Biochemist: The target is a bacterial nucleotidyltransferase: MQPDQRDAALLWDMVKYSRLIGQITQDVAYAHYLKDRKLQLAVERAVEVVGEAARHVSPAFKEAHPEIPWRGIIAQRNVLAHEYGEINQDRLWMVVTERIPKLLEFLDRLELPPKPTDAET

The starting minibinder is: MVEEIKSLLDEMAAFAEDFSDAQKKEVQKKIEEVDKKLAEGDFDNLKKAVFDLEFFIIENGGDAEELVKLFDRLIKVIKKLEEAAAASQ

The two are predicted to dock like this:
């Protein structure tokens, strides 16, 4: 099913930032991640963007694609956006290593309209 | 510390009380995987199994805020158990 233009833009943001997460954490050991505050901040922001985009995808599209774990992904953003104090980096690392690759597999199976014009950089 | 982990797993499972029979069966399967990794002393995969359980329950309607709190408590206990096991060498 083809998404409308608004949903397509949101889905491309999910793809873009899921791929970014994979790129910035490629070959990174967990012990390094726990000590690298700059990388943690980049991951925190990227996961937040993925979840925010997922939150705005239309209910109709979400109902048509129950294979995508909408609730679980959105919940990760809600945790990041509303926590005062220390973010649980163990949880965030498991989101990155266990769920983001699976999400990207589901997204890659979607028939998306052509990527928006700002896709080059 | 093992008994505390099992108590926290029971608390997580309670959020699936109203799930369908198929969903409850999947929750039980994931709890069995947690128990297996705990018995093996495979702490890295134990933490992953707990996360997989939490994520499944959240996805199927569990209270995300409360489940995240339980997960954080579980991870802390698992880390203490891991440290104790390492220190015994």
């Amino acid at each position: 099913m083809q998404p409308d233009q608004r949903d397509a833009a949101l889905l491309w943001d999910m793809v873009k930032y899921s791929r970014l997460i994979g790129q910035i954490t490629q070959d990174v050991a967990y012990a390094h991640y726990l000590k690298d505050r700059k990388l943690q901040l980049a991951v925190e922001r990227a996961v937040e963007v993925v979840g925010e985009a997922a939150r705005h995808v239309s209910p109709a599209f979400k109902e048509a694609h129950p294979e995508i774990p909408w609730r679980g992904i959105i919940a990760q953003r809600n945790v990041l956006a509303h926590e005062y104090g220390e973010i649980n980096q163990d949880r965030l690392w498991m989101v990155v290593t266990e769920r983001i690759p699976k999400l990207l597999e589901f997204l890659d199976r979607l028939e998306l309209p052509p990527k928006p014009t700002d896709a080059e950089t | 510390m093992v008994e505390e982990i099992k108590s926290l797993l029971d608390e997580m499972a309670a959020f699936a009380e109203d799930f369908s029979d198929a969903q409850k069966k999947e929750v039980q399967k994931k709890i069995e995987e947690v128990d297996k990794k705990l018995a093996e002393g495979d702490f890295d995969n134990l933490k992953k199994a707990v996360f997989d359980l939490e994520f499944f329950i959240i996805e199927n309607g569990g209270d995300a805020e409360e489940l995240v709190k339980l997960f954080d408590r579980l991870i802390k206990v698992i880390k203490k158990l891991e440290e104790a096991a390492a220190a015994s060498q």

Structural biologist: All structures and outcomes here are computed predictions, plausible but not verified by measurement.

Biochemist: What happens when binder glutamate 59 goes to asparagine and valine 68 to phenylalanine?

Structural biologist: Glu59, in helix 3, touches target Pro69 and Arg71 and hydrogen-bonds to the Arg71 and Gly72 backbone. Val68, in helix 4, meets target Val79 and Arg91. The modelled interface improves. Asn59 keeps the backbone bonds and settles against Gly72, while Phe68 also reaches target Ala75 and Gln76. A closer fit at either site could explain the gain. Both mutations enter the parent sequence, on which the next design builds.

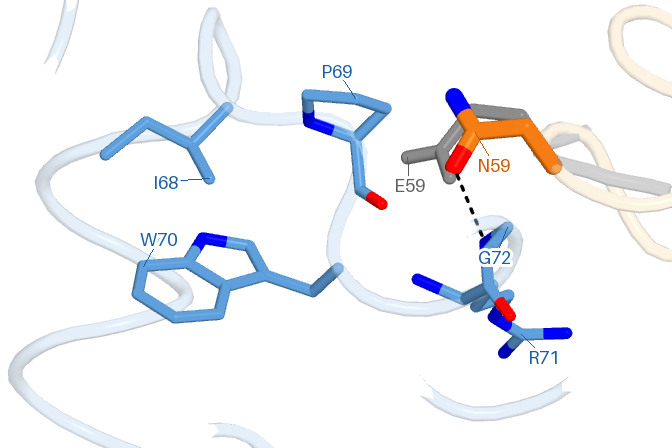
Glutamate 59 (old side chain, gray) to asparagine (new, orange), beside target Pro69, Arg71 and Gly72 (blue). These views use one predicted model apiece and draw its polar contacts as dashes; the text counts only contacts that most of the models share.

Biochemist: And glutamate 54 to aspartate, with alanine 64 to glutamate?

Structural biologist: Glu54 forms a salt bridge with target Arg91, and Ala64 grazes target Ala75. Predicted binding is improved. The shorter Asp54 retains the bridge, while Glu64 lies against Ala75 and hydrogen-bonds to target Asn78. That added reach may help, as may a less flexible acid at 54. Both mutations are carried forward.

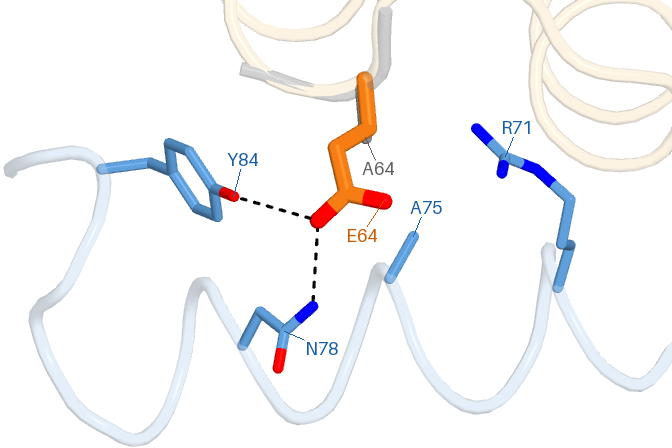
Alanine 64 to glutamate, near target Ala75 and Asn78.

Biochemist: What about asparagine 59 to glutamine and phenylalanine 71 to histidine?

Structural biologist: Asn59 sits against target Pro69 and Gly72, and binder Phe71 against target Arg91 and Met94. The modelled interface deteriorates sharply. Gln59 preserves the backbone bonds but loses the Gly72 packing. His71 hydrogen-bonds to Arg91 but leaves Met94, so a polar ring may be a poor substitute for hydrophobic cover. Neither mutation is kept.

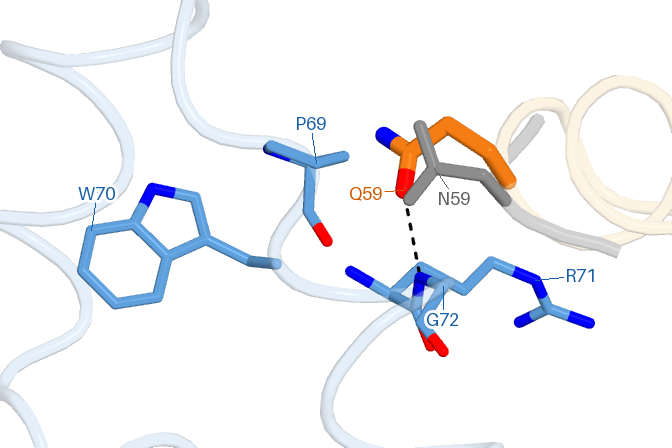
Asparagine 59 to glutamine, beside target Pro69, Arg71 and Gly72.

Biochemist: Suppose phenylalanine 55 goes to histidine and phenylalanine 68 to tyrosine.

Structural biologist: Phe55 covers target Pro69, Gly72 and Arg99, and Phe68 covers target Ala75, Gln76, Val79 and Arg91. Predicted binding is greatly reduced. The binder cannot be placed reliably, so there are no new contacts to interpret. Both mutations add polar groups that may be costly to bury.

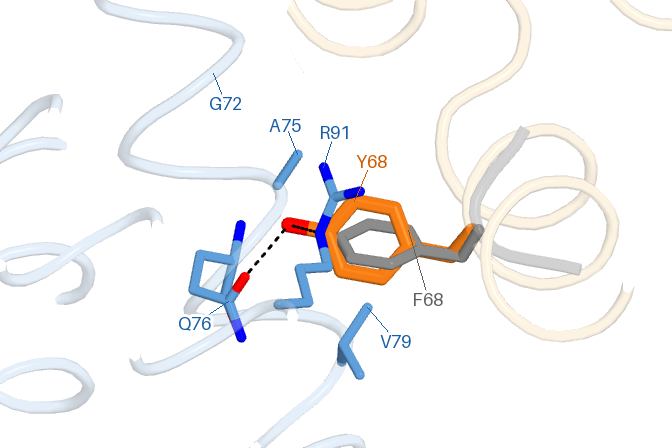
Phenylalanine 68 to tyrosine, with target Ala75, Gln76, Val79 and Arg91.

Biochemist: How does aspartate 52 to tryptophan fare with phenylalanine 71 to lysine?

Structural biologist: Asp52 pairs with target Arg99, while Phe71 rests on target Arg91 and Met94. The modelled interface deteriorates severely, and no trustworthy bound arrangement emerges. Tryptophan cannot form the salt bridge, and lysine would bring positive charge near Arg91. Either could be responsible.

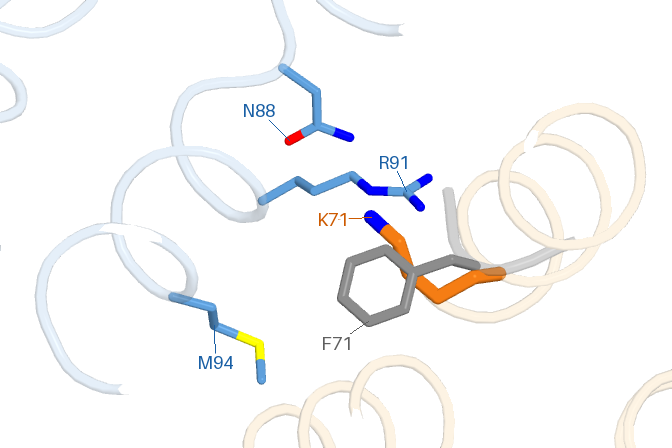
Phenylalanine 71 to lysine, with target Asn88, Arg91 and Met94.

Biochemist: What of glutamate 65 to lysine and aspartate 72 to asparagine?

Structural biologist: Glu65 only brushes target Tyr84, and Asp72 hydrogen-bonds to target Asn88. Predicted binding is essentially unchanged. Lys65 leans on Tyr84, and Asn72 nestles against Asn88 with the hydrogen bond intact. Neither negative charge seems essential, but the parent sequence stays as it is.

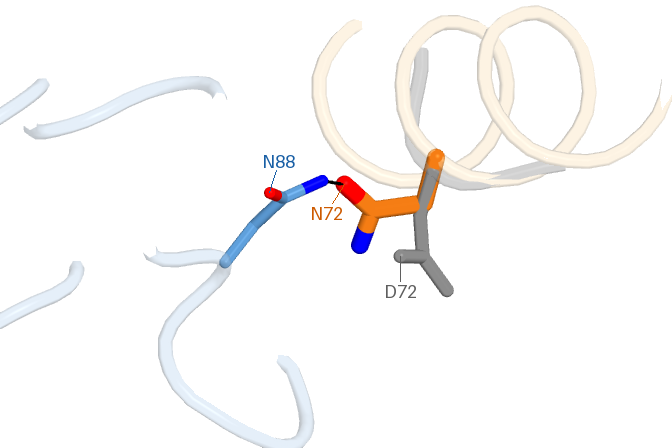
Aspartate 72 to asparagine, beside target Asn88.

Biochemist: What comes of asparagine 59 to histidine with phenylalanine 71 to methionine?

Structural biologist: Asn59 bonds to the target backbone at Arg71 and Gly72, and binder Phe71 covers target Arg91 and Met94. Predicted binding is much reduced, with no dependable placement of the binder. Histidine may be too bulky against the backbone, and flexible methionine may not replace a flat ring.

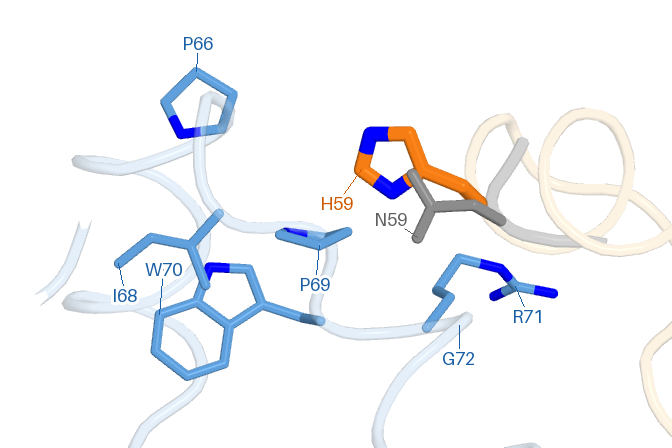
Asparagine 59 to histidine, with target Pro69, Arg71 and Gly72.

Biochemist: And changing both glutamate 64 and glutamate 65 to leucine?

Structural biologist: Glu64 touches target Ala75 and hydrogen-bonds to Asn78, whereas Glu65 hardly reaches target Tyr84. This design has reduced predicted binding. Leu64 contacts Ala75 and Asn78, but its side chain cannot hydrogen-bond, and Leu65 finds no lasting partner. Binder Phe51 also loses target Arg91, and Phe68 loses target Gln76. Hydrophobic contact apparently fails to compensate, and the parent sequence retains both glutamates.

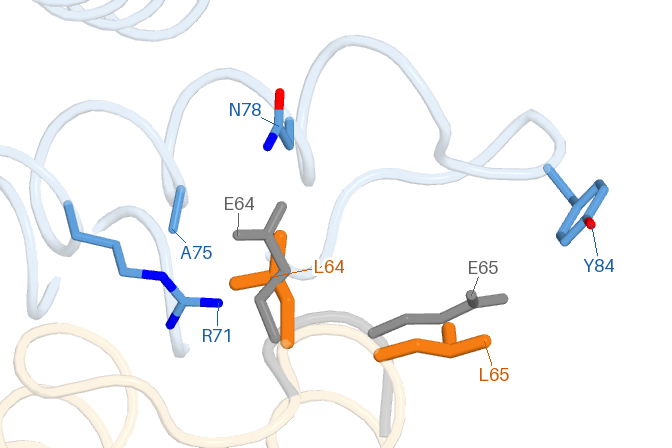
Glutamates 64 and 65 to leucine, near target Ala75, Asn78 and Tyr84.

Biochemist: What follows from aspartate 54 to isoleucine and phenylalanine 68 to isoleucine?

Structural biologist: Asp54 bridges to target Arg91, which Phe68 touches along with Ala75, Gln76 and Val79. The modelled interface deteriorates greatly. Ile54 makes no stable contact, Ile68 misses Gln76, and binder Phe51 leaves Arg91. Binder Asp72 now pairs with that arginine, but seemingly cannot offset these losses.

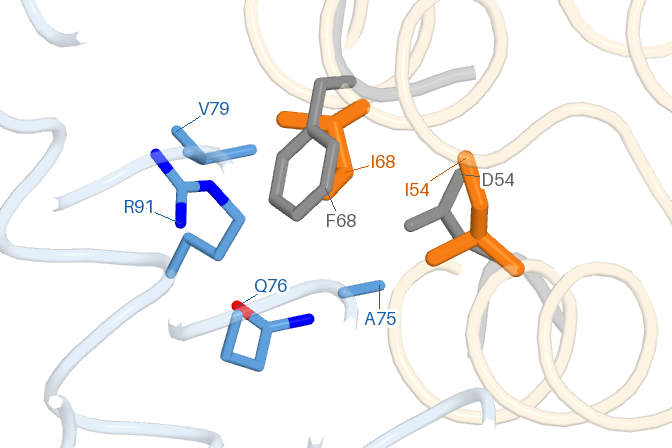
Phenylalanine 68 and aspartate 54 to isoleucine, with target Gln76, Val79 and Arg91.

Biochemist: And lysine 48 to arginine, with glutamate 64 to methionine?

Structural biologist: Lys48 lies along target Glu98, and Glu64 engages target Ala75 and Asn78. Predicted binding is reduced. Arg48 forms a salt bridge with Glu98, while Met64 touches target Arg71 and Ala75. The Asn78 hydrogen bond disappears again, which may outweigh the gains.

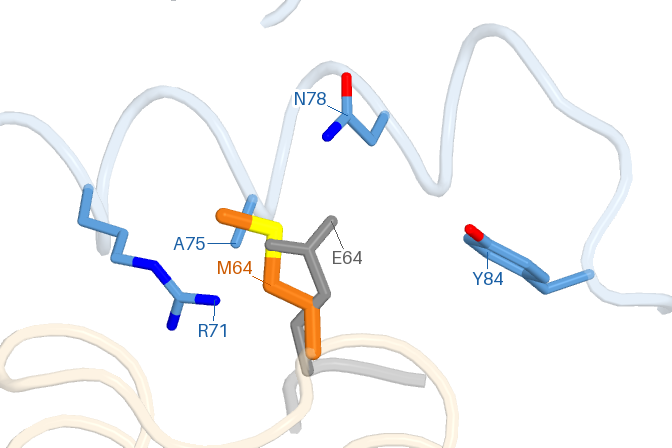
Glutamate 64 to methionine, near target Arg71, Ala75 and Asn78.

Biochemist: How about phenylalanine 68 to tryptophan and phenylalanine 71 to aspartate?

Structural biologist: Both rings contact target Arg91, with Phe68 extending to Ala75, Gln76 and Val79, and Phe71 to Met94. The modelled interface deteriorates markedly. Trp68 trades Gln76 and Arg91 for target Asn78 and His82. Binder Asp71 and Asp72 pair with Arg91, but Phe51 loses its packing against target Val95, Glu98 and Arg99. Extra salt bridges probably cannot repay the disturbed aromatic fit.

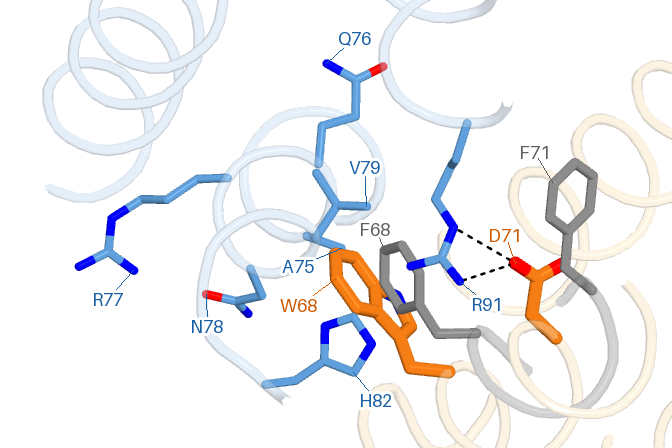
Phenylalanine 68 to tryptophan and phenylalanine 71 to aspartate, with target Val79, His82 and Arg91.

Biochemist: What if phenylalanine 51 goes to leucine and aspartate 54 back to glutamate?

Structural biologist: Phe51 spans target Arg91, Met94, Val95, Glu98 and Arg99, and Asp54 pairs with Arg91. Predicted binding is strongly reduced. Glu54 keeps the bridge, but Leu51 reaches only Met94 and Val95. The missing ring is the likelier cause, although the design does not isolate it.

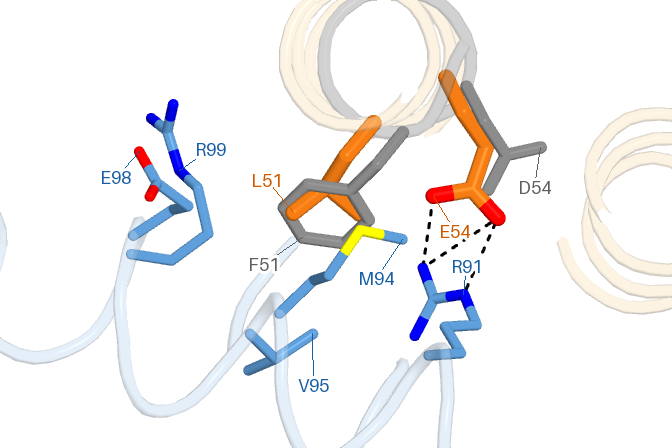
Phenylalanine 51 to leucine and aspartate 54 to glutamate, with target Arg91, Met94 and Val95.

Biochemist: And aspartate 52 to serine, with glycine 62 to glutamine?

Structural biologist: Asp52 bridges to target Arg99, while Gly62, in a loop, makes a backbone hydrogen bond with target Arg71. The modelled interface deteriorates. Ser52 loses steady contact, and Gln62 merely skims Arg71. The loop seems to rearrange: binder Gly61 now bonds to Arg71, and Asp63 takes over target Ala75 and Asn78 from Glu64. Either that shift or the lost charge pair could matter.

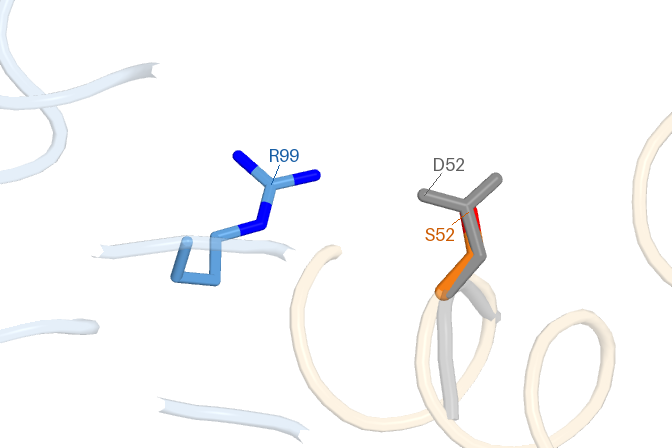
Aspartate 52 to serine, beside target Arg99.

Biochemist: What do isoleucine 58 to glutamine and glutamate 64 to isoleucine do?

Structural biologist: Ile58 has a backbone hydrogen bond with target Arg71, and Glu64 meets target Ala75 and Asn78. Together, the mutations reduce predicted binding. Gln58 scarcely reaches Arg71 and Ala75, and Ile64 has no consistent partner, though binder Asp72 gains a bridge to target Arg91. This again suggests that Glu64's polar tip is useful.

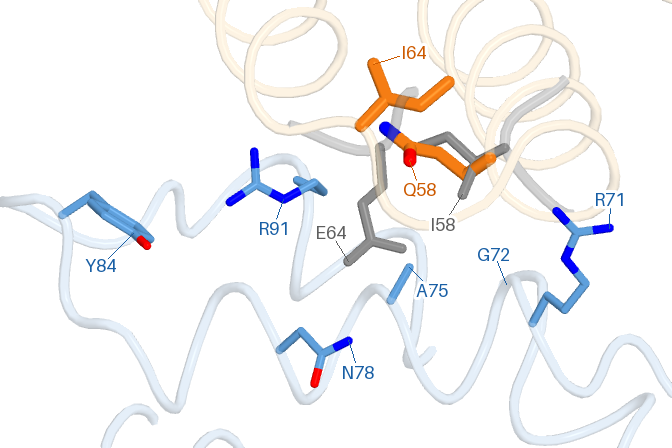
Isoleucine 58 to glutamine and glutamate 64 to isoleucine, near target Arg71, Ala75 and Asn78.

Biochemist: What about phenylalanine 51 to methionine and phenylalanine 68 to alanine?

Structural biologist: Phe51 covers the target patch around Met94 and Val95, and Phe68 the one around Ala75 and Val79. Predicted binding falls steeply. Met51 holds Met94, Val95 and Arg99 but loses target Arg91 and Glu98, while Ala68 retains only Val79. Both patches are probably left underfilled.

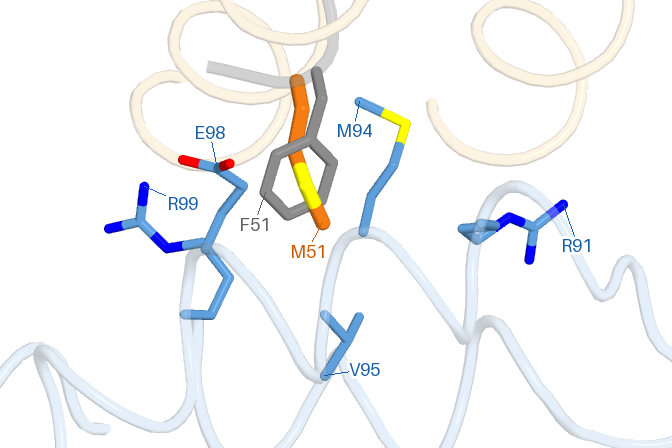
Phenylalanine 51 to methionine, with target Met94, Val95 and Arg99.

Biochemist: And phenylalanine 51 to methionine with phenylalanine 55 to glutamine?

Structural biologist: These neighbouring rings share target Arg99, with Phe51 extending toward Met94 and Phe55 toward Pro69 and Gly72. The modelled interface deteriorates drastically. The binder's position becomes uncertain, so contacts cannot explain the result, but removing both rings plausibly strips helix 3 of its main hydrophobic grip.

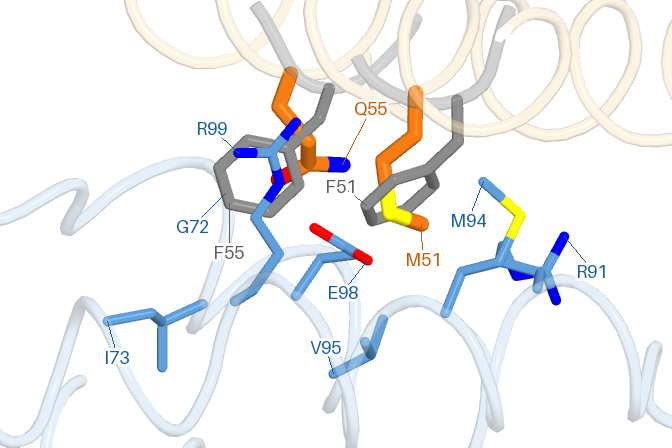
Phenylalanine 51 to methionine and phenylalanine 55 to glutamine, with target Gly72, Met94 and Arg99.

Biochemist: Which design is best overall?

Structural biologist: The parent sequence with Asp54, Asn59, Glu64 and Phe68, whose interface is confidently modelled and whose predicted binding is greatly improved over the start: MVEEIKSLLDEMAAFAEDFSDAQKKEVQKKIEEVDKKLAEGDFDNLKKAVFDLDFFIINNGGDEEELFKLFDRLIKVIKKLEEAAAASQ

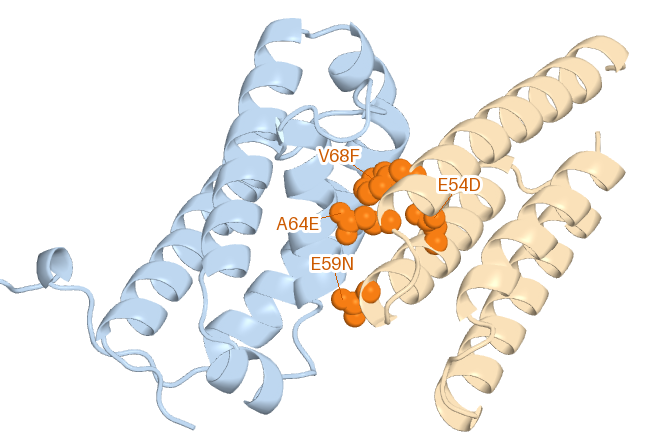
The final complex, with the target pale blue, the binder pale orange and the mutated side chains as orange spheres.

Biochemist: So what does this target want from a binder?

Structural biologist: The predictions favor phenylalanines at binder positions 51, 55, 68 and 71, spread over target Pro69, Val79, Arg91, Met94 and Val95. Around them, they favor acids at 52 and 54 for target Arg99 and Arg91, a compact asparagine at 59 for the target backbone, and glutamate at 64 for target Asn78. Binder positions 65 and 72 appear more tolerant. The mutations come in pairs, so individual contributions remain inferences, but the predictions argue against shrinking the rings, making them polar, or exchanging those polar partners for hydrophobic side chains.